Nanobody variants against the fluorescence recovery protein of Cyanophyceae

A helical methionine marked the binding site on the target, fluorescence recovery protein. It lay in a largely hydrophobic patch bordered by acidic residues.

Target sequence: MQVSDVEWSQAEQTIAKAAFEKAYEREMNALIEQVRGQASTIETLKDVWQLHDFLSAKRHDMDGKYDYQYASLIFVFATLVKEGWLYLDELEGLAADKLMKVAVLSRME

Starting nanobody: EVQLVESGGGLVQAGGSLRLSCAASGFTASFNLSGWYRQAPGKQRVVVASINNTGDTYYPDSVKGRFTISRDNAKNTVYLQMNSLKPEDTAVYYCAKIDLGRPMTLHWGQGTQVTVSS

Computed backbone of the complex, before any changes:
């Protein structure tokens, strides 16, 4: 009972790949900026360990979240839209059911 | 401010038909995606039909061939024609409309009860 049974046409695959890569680039760039900012305010060893803890958590989040498998993509995109890394209009061209599912899931807790 | 109002629900015998309407007001969007969901008591709200701005539709297997979504953009109204109704179709039916913008918005109607008696 997974969304994994939903077919992705070649046109949809092209849209999905572009959206996935765009969201990843945005999050990567934001992470780089945040690291640069946090590094500039380090004063104590505790600050260093706090940066390490943040990076460790962030890496695990990104490794799990950016899962380019068609079975996962509806949930991946819903997460990315919810978190602000992807705009729903960047998925325009997906079938109506896919767009609707992403929109609805992105507004859930 | 978008408001969605469903109508057309009611009590119907198994095998009968109903036509639901969802009128929208205050709508401005670059993309118009609409759908119908239903929620039976104690169950999650699930999609039963969707339609995008190019007329592309979707139906889950449980209603395919029996339900038809359509729209009238001039009236800003979306319809659900429900034929060959079964008792398991009994639910509150909600229309949903998505404005593709930044930020995107998702709007739900208040729901209309459909009850199918055997």
């Amino acid at each position: 009972m997974q969304v994994s049974d939903v077919e992705w046409s070649q046109a949809e695959q092209t849209i999905a790949k572009a959206a996935f890569e765009k969201a990843y680039e945005r999050e990567m760039n934001a992470l780089i900026e945040q690291v640069r900012g946090q590094a500039s305010t380090i004063e104590t060893l505790k600050d260093v360990w706090q940066l390490h803890d943040f990076l460790s958590a962030k890496r695990h989040d990104m490794d799990g979240k950016y899962d380019y498998q068609y079975a996962s993509l509806i949930f991946v995109f819903a997460t990315l839209v919810k978190e602000g890394w992807l705009y729903l209009d960047e998925l325009e061209g997906l079938a109506a059911d896919k767009l609707m599912k992403v929109a609805v899931l992105s507004r859930m807790e | 401010e978008v408001q969605l109002v469903e109508s057309g629900g009611g009590l119907v015998q198994a095998g009968g038909s109903l036509r639901l309407s969802c009128a929208a007001s205050g709508f401005t969007a670059s993309f118009n995606l609409s759908g119908w969901y239903r929620q039976a008591p104690g169950k999650q709200r699930v999609v039963v039909a969707s339609i995008n701005n190019t007329g592309d539709t979707y139906y889950p297997d449980s209603v395919k061939g029996r339900f038809t979504i359509s729209r009238d953009n001039a009236k800003n109204t979306v319809y659900l024609q429900m034929n060959s109704l079964k008792p398991e179709d009994t639910a509150v039916y909600y229309c949903a409309k998505i404005d593709l913008g930044r930020p995107m918005t998702l709007h739900w109607g208040q729901g209309t009860q459909v009850t199918v008696s055997s």

All structures and effects on binding described here were computed, and none was measured in a laboratory. Residues were numbered sequentially along each chain.

Round 1. Lysine was put in place of the nanobody's Leu33, a CDR1 residue that lay against target Ala96, Leu99 and Met100. Predicted binding was greatly reduced from the start. The variant could not be placed reliably, probably because this nonpolar patch offered no partner for a buried charge.

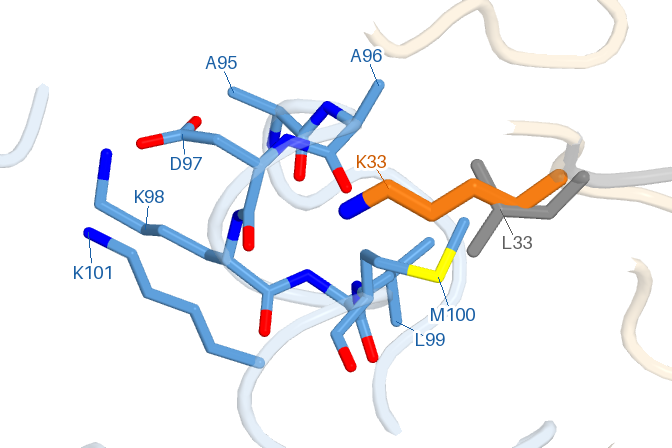
Lysine (orange) in place of Leu33 (gray), overlaid on the earlier pose, with target residues including Ala96, Leu99 and Met100 in blue. Throughout, dashed lines are the polar contacts of just the one model drawn; the text follows the consensus of the predictions, so the two can differ.

Round 2. Phenylalanine was tried in place of CDR3 Ile98, which contacted target Met100 and Ala103. Predicted affinity fell steeply. No dependable complex emerged, suggesting too little room for an aromatic ring.

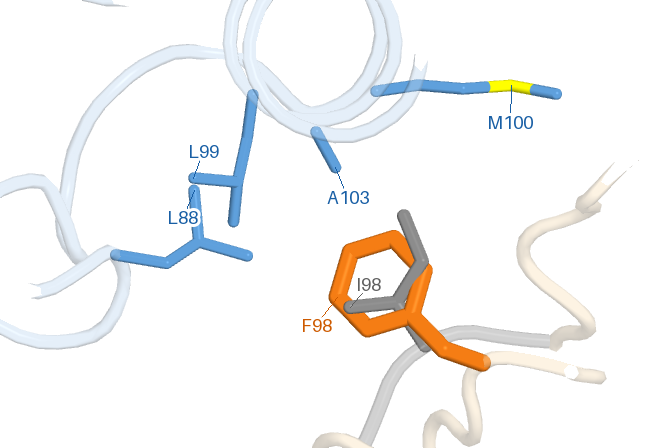
Phenylalanine in place of Ile98, with target Met100 and Ala103.

Round 3. CDR2 received methionine in place of Ser50, which grazed target Ala96 and Asp97. Predicted binding was much reduced. The binding mode became uncertain, perhaps because the longer side chain crowded the target helix.

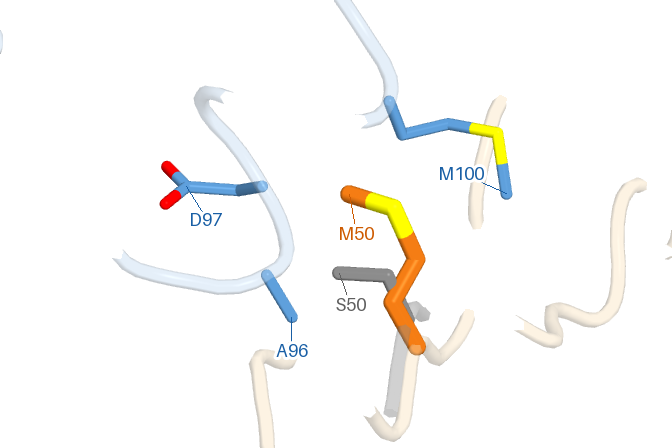
Methionine in place of Ser50, with target Ala96, Asp97 and Met100.

Round 4. Methionine was put in place of CDR3 Arg102, which rested on target Tyr87 and Asp89 and formed salt bridges with Asp89 and Glu90. Predicted affinity fell sharply. No reliable placement remained, plausibly because a neutral side chain could not pair with those carboxylates.

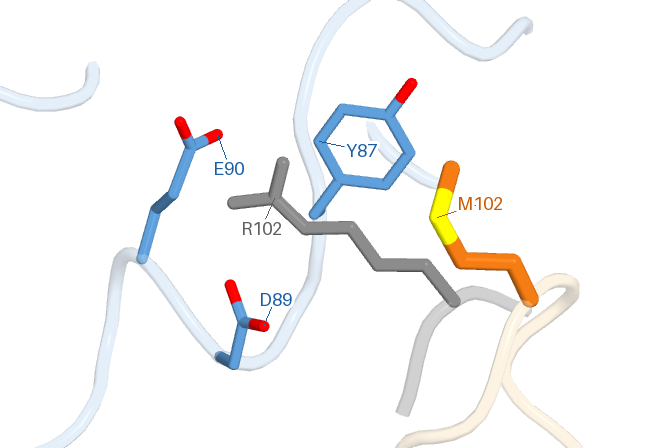
Methionine in place of Arg102, overlaid on the earlier pose, with target Tyr87, Asp89 and Glu90.

Round 5. Proline was tried in place of the same salt-bridging Arg102. Predicted binding was greatly reduced, and the complex was poorly defined. Loss of the charge was again a likely cause, possibly compounded by a constrained backbone.

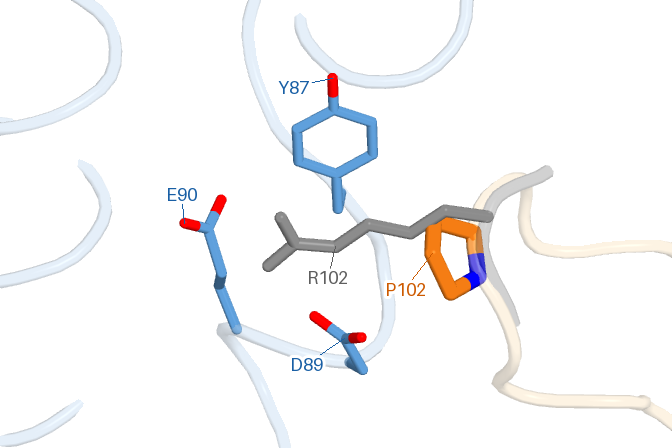
Proline in place of Arg102, overlaid on the earlier pose, with target Tyr87, Asp89 and Glu90.

Round 6. Valine was put in place of Ile98, the CDR3 neighbour of target Met100 and Ala103. Predicted affinity rose greatly, making this the best design so far. Valine touched the same two residues, so the contacts alone did not explain the gain. Together with round 2, it suggested a tight space suited to a smaller side chain.

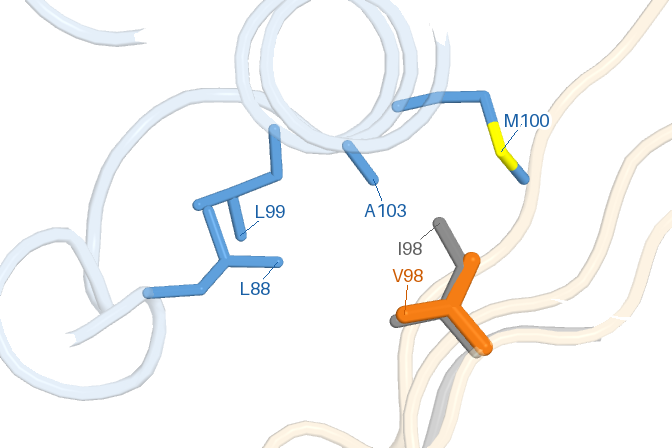
Valine in place of Ile98, with target Met100 and Ala103.

Round 7. CDR2 received valine in place of Asn52, which lay against target Ala96, and tyrosine in place of Asn53, which brushed target Glu92. Predicted binding was essentially unchanged, and the pair was not kept. Val52 still met Ala96, Tyr53 leaned on and hydrogen-bonded to Glu92, and framework Tyr37 reached target Val104, without evident net benefit.

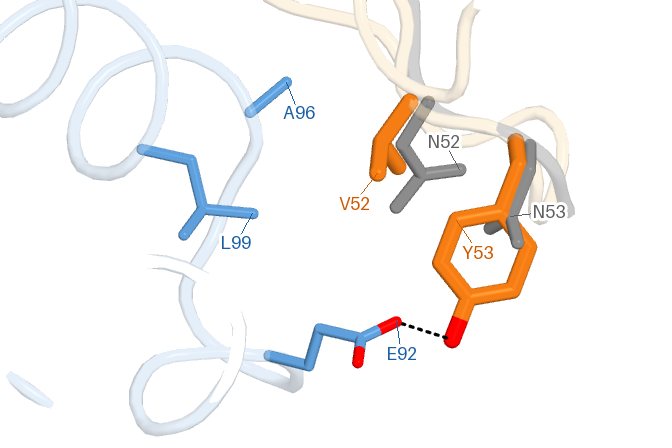
Valine and tyrosine in place of Asn52 and Asn53, with target Glu92, Ala96 and Leu99.

Round 8. CDR3 received lysine in place of Leu100 and tryptophan in place of Arg102. The leucine had contacted target Leu88 and Glu92, while the arginine had bridged Asp89 and Glu90, close to the like-charged target Arg26. Predicted affinity fell far below that of the best design so far. No trustworthy pose was found, which could have reflected the lost arginine, a new charge beside Leu88, or both.

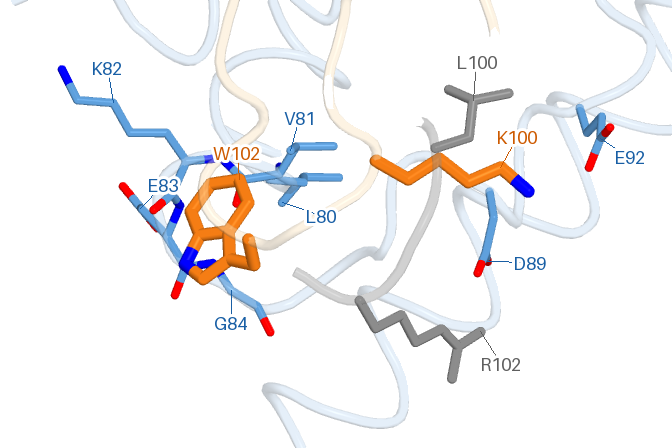
Lysine and tryptophan in place of Leu100 and Arg102, overlaid on the earlier pose, with target Val81, Asp89 and Glu92.

Round 9. Leucine was tried in place of CDR1 Ser34, which only skimmed target Met100. Predicted binding was reduced. Leucine made no closer contact, and nanobody Ser50 lost its contact with target Ala96. The added bulk may have disturbed neighbouring nanobody residues.

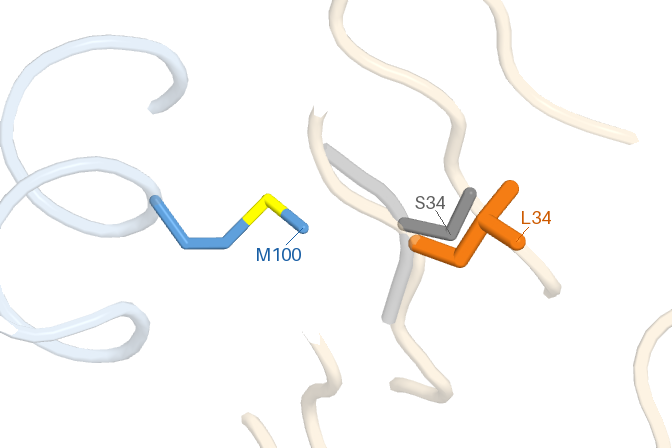
Leucine in place of Ser34, with target Met100.

Round 10. Valine was put in place of CDR2 Ile51, in marginal contact with target Ala96. This left predicted binding about unchanged, and isoleucine was retained. Valine was equally peripheral. Nanobody Ser50 again parted from Ala96, so that loss alone was unlikely to explain round 9.

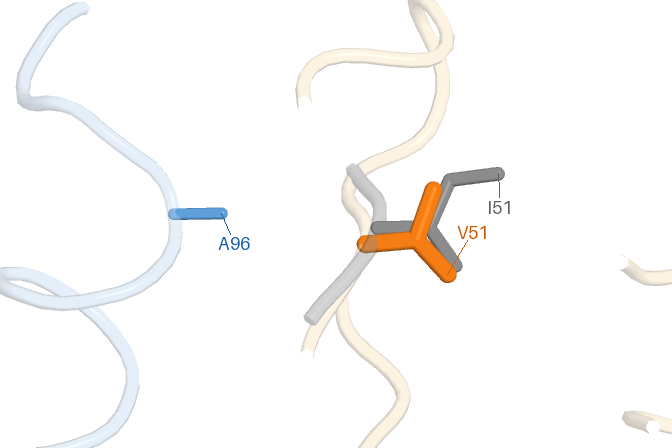
Valine in place of Ile51, with target Ala96.

Round 11. Lysine in place of CDR1 Phe31, which had no consistent target contact, was combined with tyrosine in place of Asn53, which grazed target Glu92. Predicted binding was improved, and both were carried forward. Lys31 formed a salt bridge with Glu92 and Tyr53 a hydrogen bond, while nanobody Ser50 and Leu100 lost contact with target Ala96 and Glu92, respectively. The charge pair was a plausible contributor, although lysine was never tested alone.

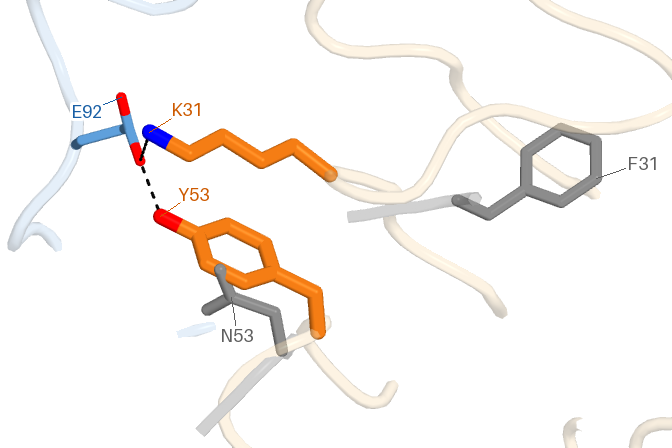
Lysine and tyrosine in place of Phe31 and Asn53, with target Glu92.

Round 12. Isoleucine was put in place of Asn52, next to target Ala96, and tyrosine in place of CDR3 Leu106, which lay against target Val104 and Arg107. A large fall in predicted affinity followed. The nanobody had no well-defined position, and either bulkier residue might have crowded the interface.

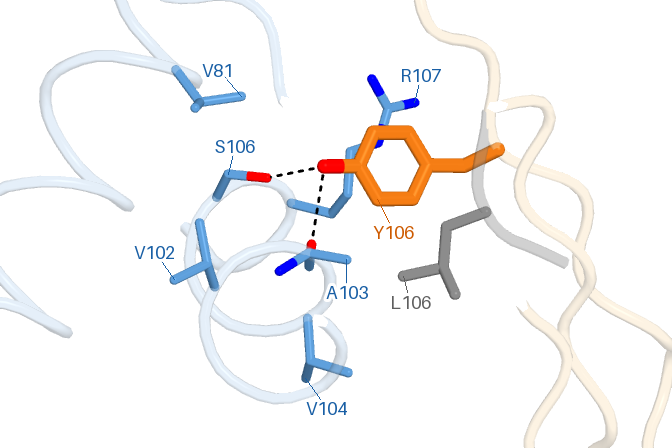
Tyrosine in place of Leu106, with target Ala103, Val104 and Arg107.

Round 13. Valine in place of Asn52, which touched target Ala96, was paired with methionine in place of nanobody Leu100, which touched target Leu88. Predicted affinity rose, and this became the best design so far. Both new residues kept those contacts and also reached target Leu99, while nanobody Tyr58 gained Ala96. Fuller hydrophobic coverage probably helped, though neither replacement could be credited separately.

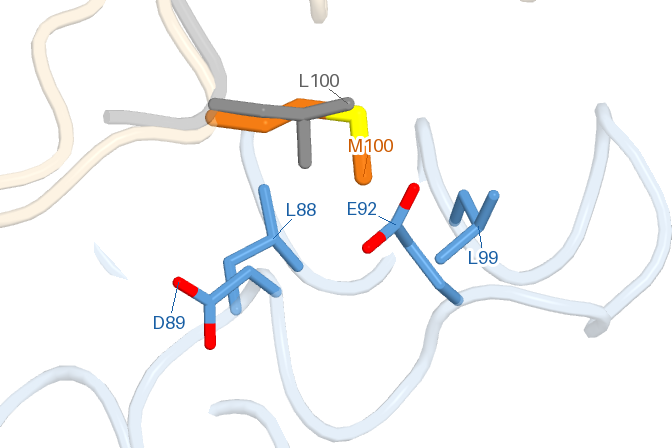
Methionine in place of nanobody Leu100, with target Leu88 and Leu99.

Round 14. Isoleucine was tried in place of Leu33, which covered target Leu99 and Met100, with lysine in place of Arg102, the partner of target Asp89 and Glu90. Predicted binding was reduced. Ile33 kept its contacts and nanobody Val98 gained one with target Met100, but Lys102 bridged only Asp89, and nanobody Met104 lost a backbone hydrogen bond to target Arg107. Lysine's single amino group may have spanned the two acids poorly, although isoleucine could also have contributed.

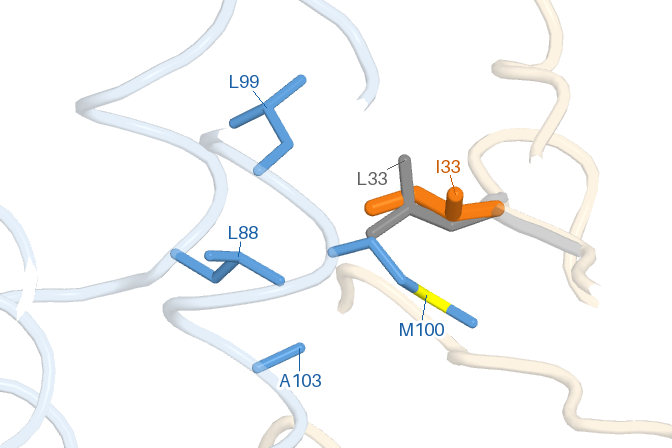
Isoleucine in place of Leu33, with target Leu99 and Met100.

Round 15. CDR1 received arginine in place of Lys31, which paired with target Glu92, and aspartate in place of Asn32, which had no persistent target contact. Predicted binding was roughly unchanged, and neither was kept. Arg31 preserved the salt bridge, Asp32 stayed unengaged, and nanobody Met100 reached Glu92. Either basic residue seemed adequate at position 31.

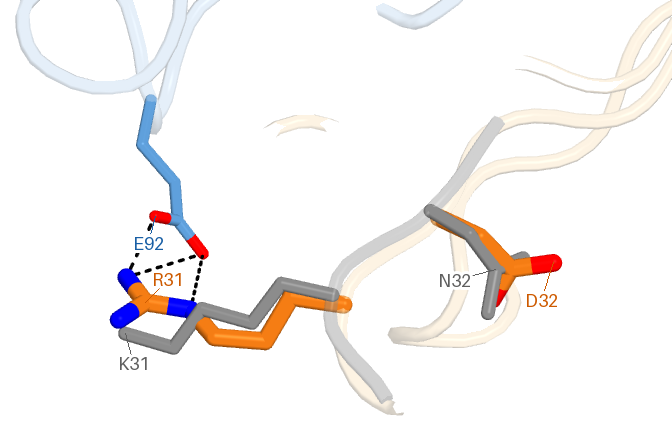
Arginine and aspartate in place of Lys31 and Asn32, with target Glu92.

Round 16. Valine was put in place of Lys31, the partner of target Glu92, and glutamate in place of Ser34, at the edge of target Met100. Predicted affinity fell heavily. The nanobody shifted, Val31 made no steady contact, and Glu34 remained marginal. Nanobody Ser50 lost contact with target Met100, and Met104 its hydrogen bond to target Arg107. Losing a salt bridge and adding charge near a nonpolar surface were both plausible causes.

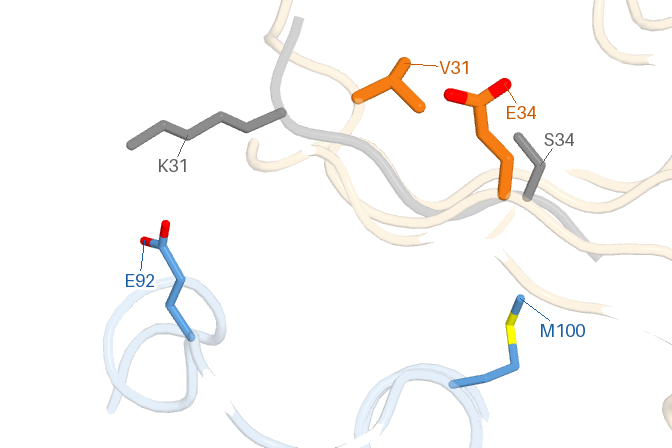
Valine and glutamate in place of Lys31 and Ser34, with target Glu92 and Met100.

Round 17. Isoleucine in place of Leu33, on target Leu99 and Met100, was combined with proline in place of Arg102, which bridged target Asp89 and Glu90. Predicted binding was greatly reduced. Ile33 held its contacts, Pro102 touched target Tyr87, and nanobody Met100 reached Asp89, but both salt bridges were gone. Only position 102 differed from round 14, so the larger loss pointed to proline, probably through its missing charge or its rigidity.

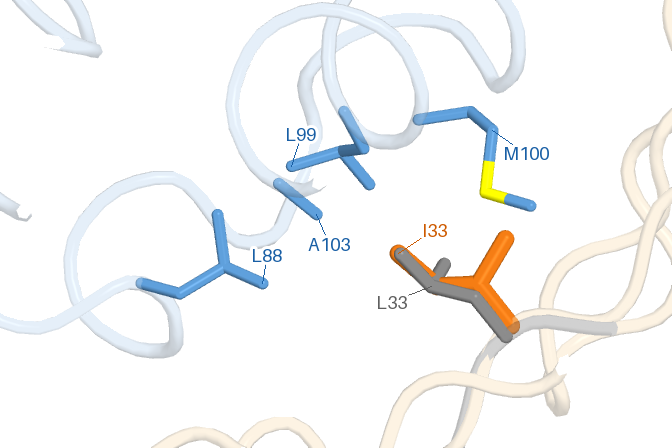
Isoleucine in place of Leu33, with target Leu88, Leu99, Met100 and Ala103.

The best design overall came from round 13. It carried Lys31, Val52, Tyr53, Val98 and Met100, and its predicted binding was greatly improved over the start, with a confidently modelled interface.

Final nanobody: EVQLVESGGGLVQAGGSLRLSCAASGFTASKNLSGWYRQAPGKQRVVVASIVYTGDTYYPDSVKGRFTISRDNAKNTVYLQMNSLKPEDTAVYYCAKVDMGRPMTLHWGQGTQVTVSS

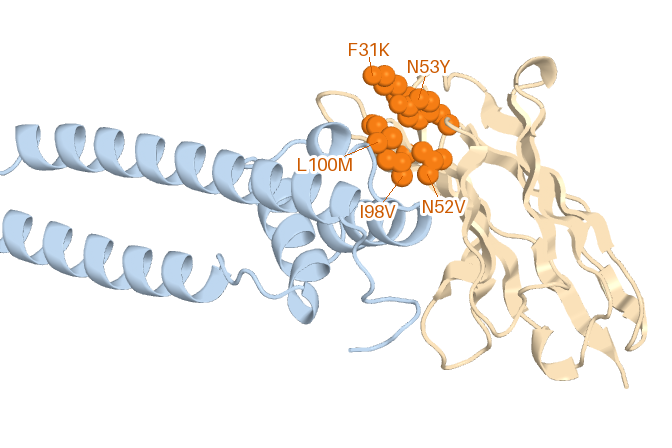
The final complex, with the target in pale blue, the nanobody in pale orange and side chains differing from the start as orange spheres.

The predictions favored a closely fitted nonpolar surface over target Leu88 and the helix from Ala96 to Arg107. Nanobody Leu33, Tyr37, Val52, Tyr58, Val98, Met100, Met104, Leu106 and Trp108 supplied it, with compact valine preferred at 98 and serine at 34 and 50. At the acidic border, they favored arginine at 102 for target Asp89 and Glu90, and lysine or arginine at 31, alongside Tyr53, for target Glu92. They disfavored lysine at 33, added bulk at 34, 50 or 98, and every variant that gave up Arg102.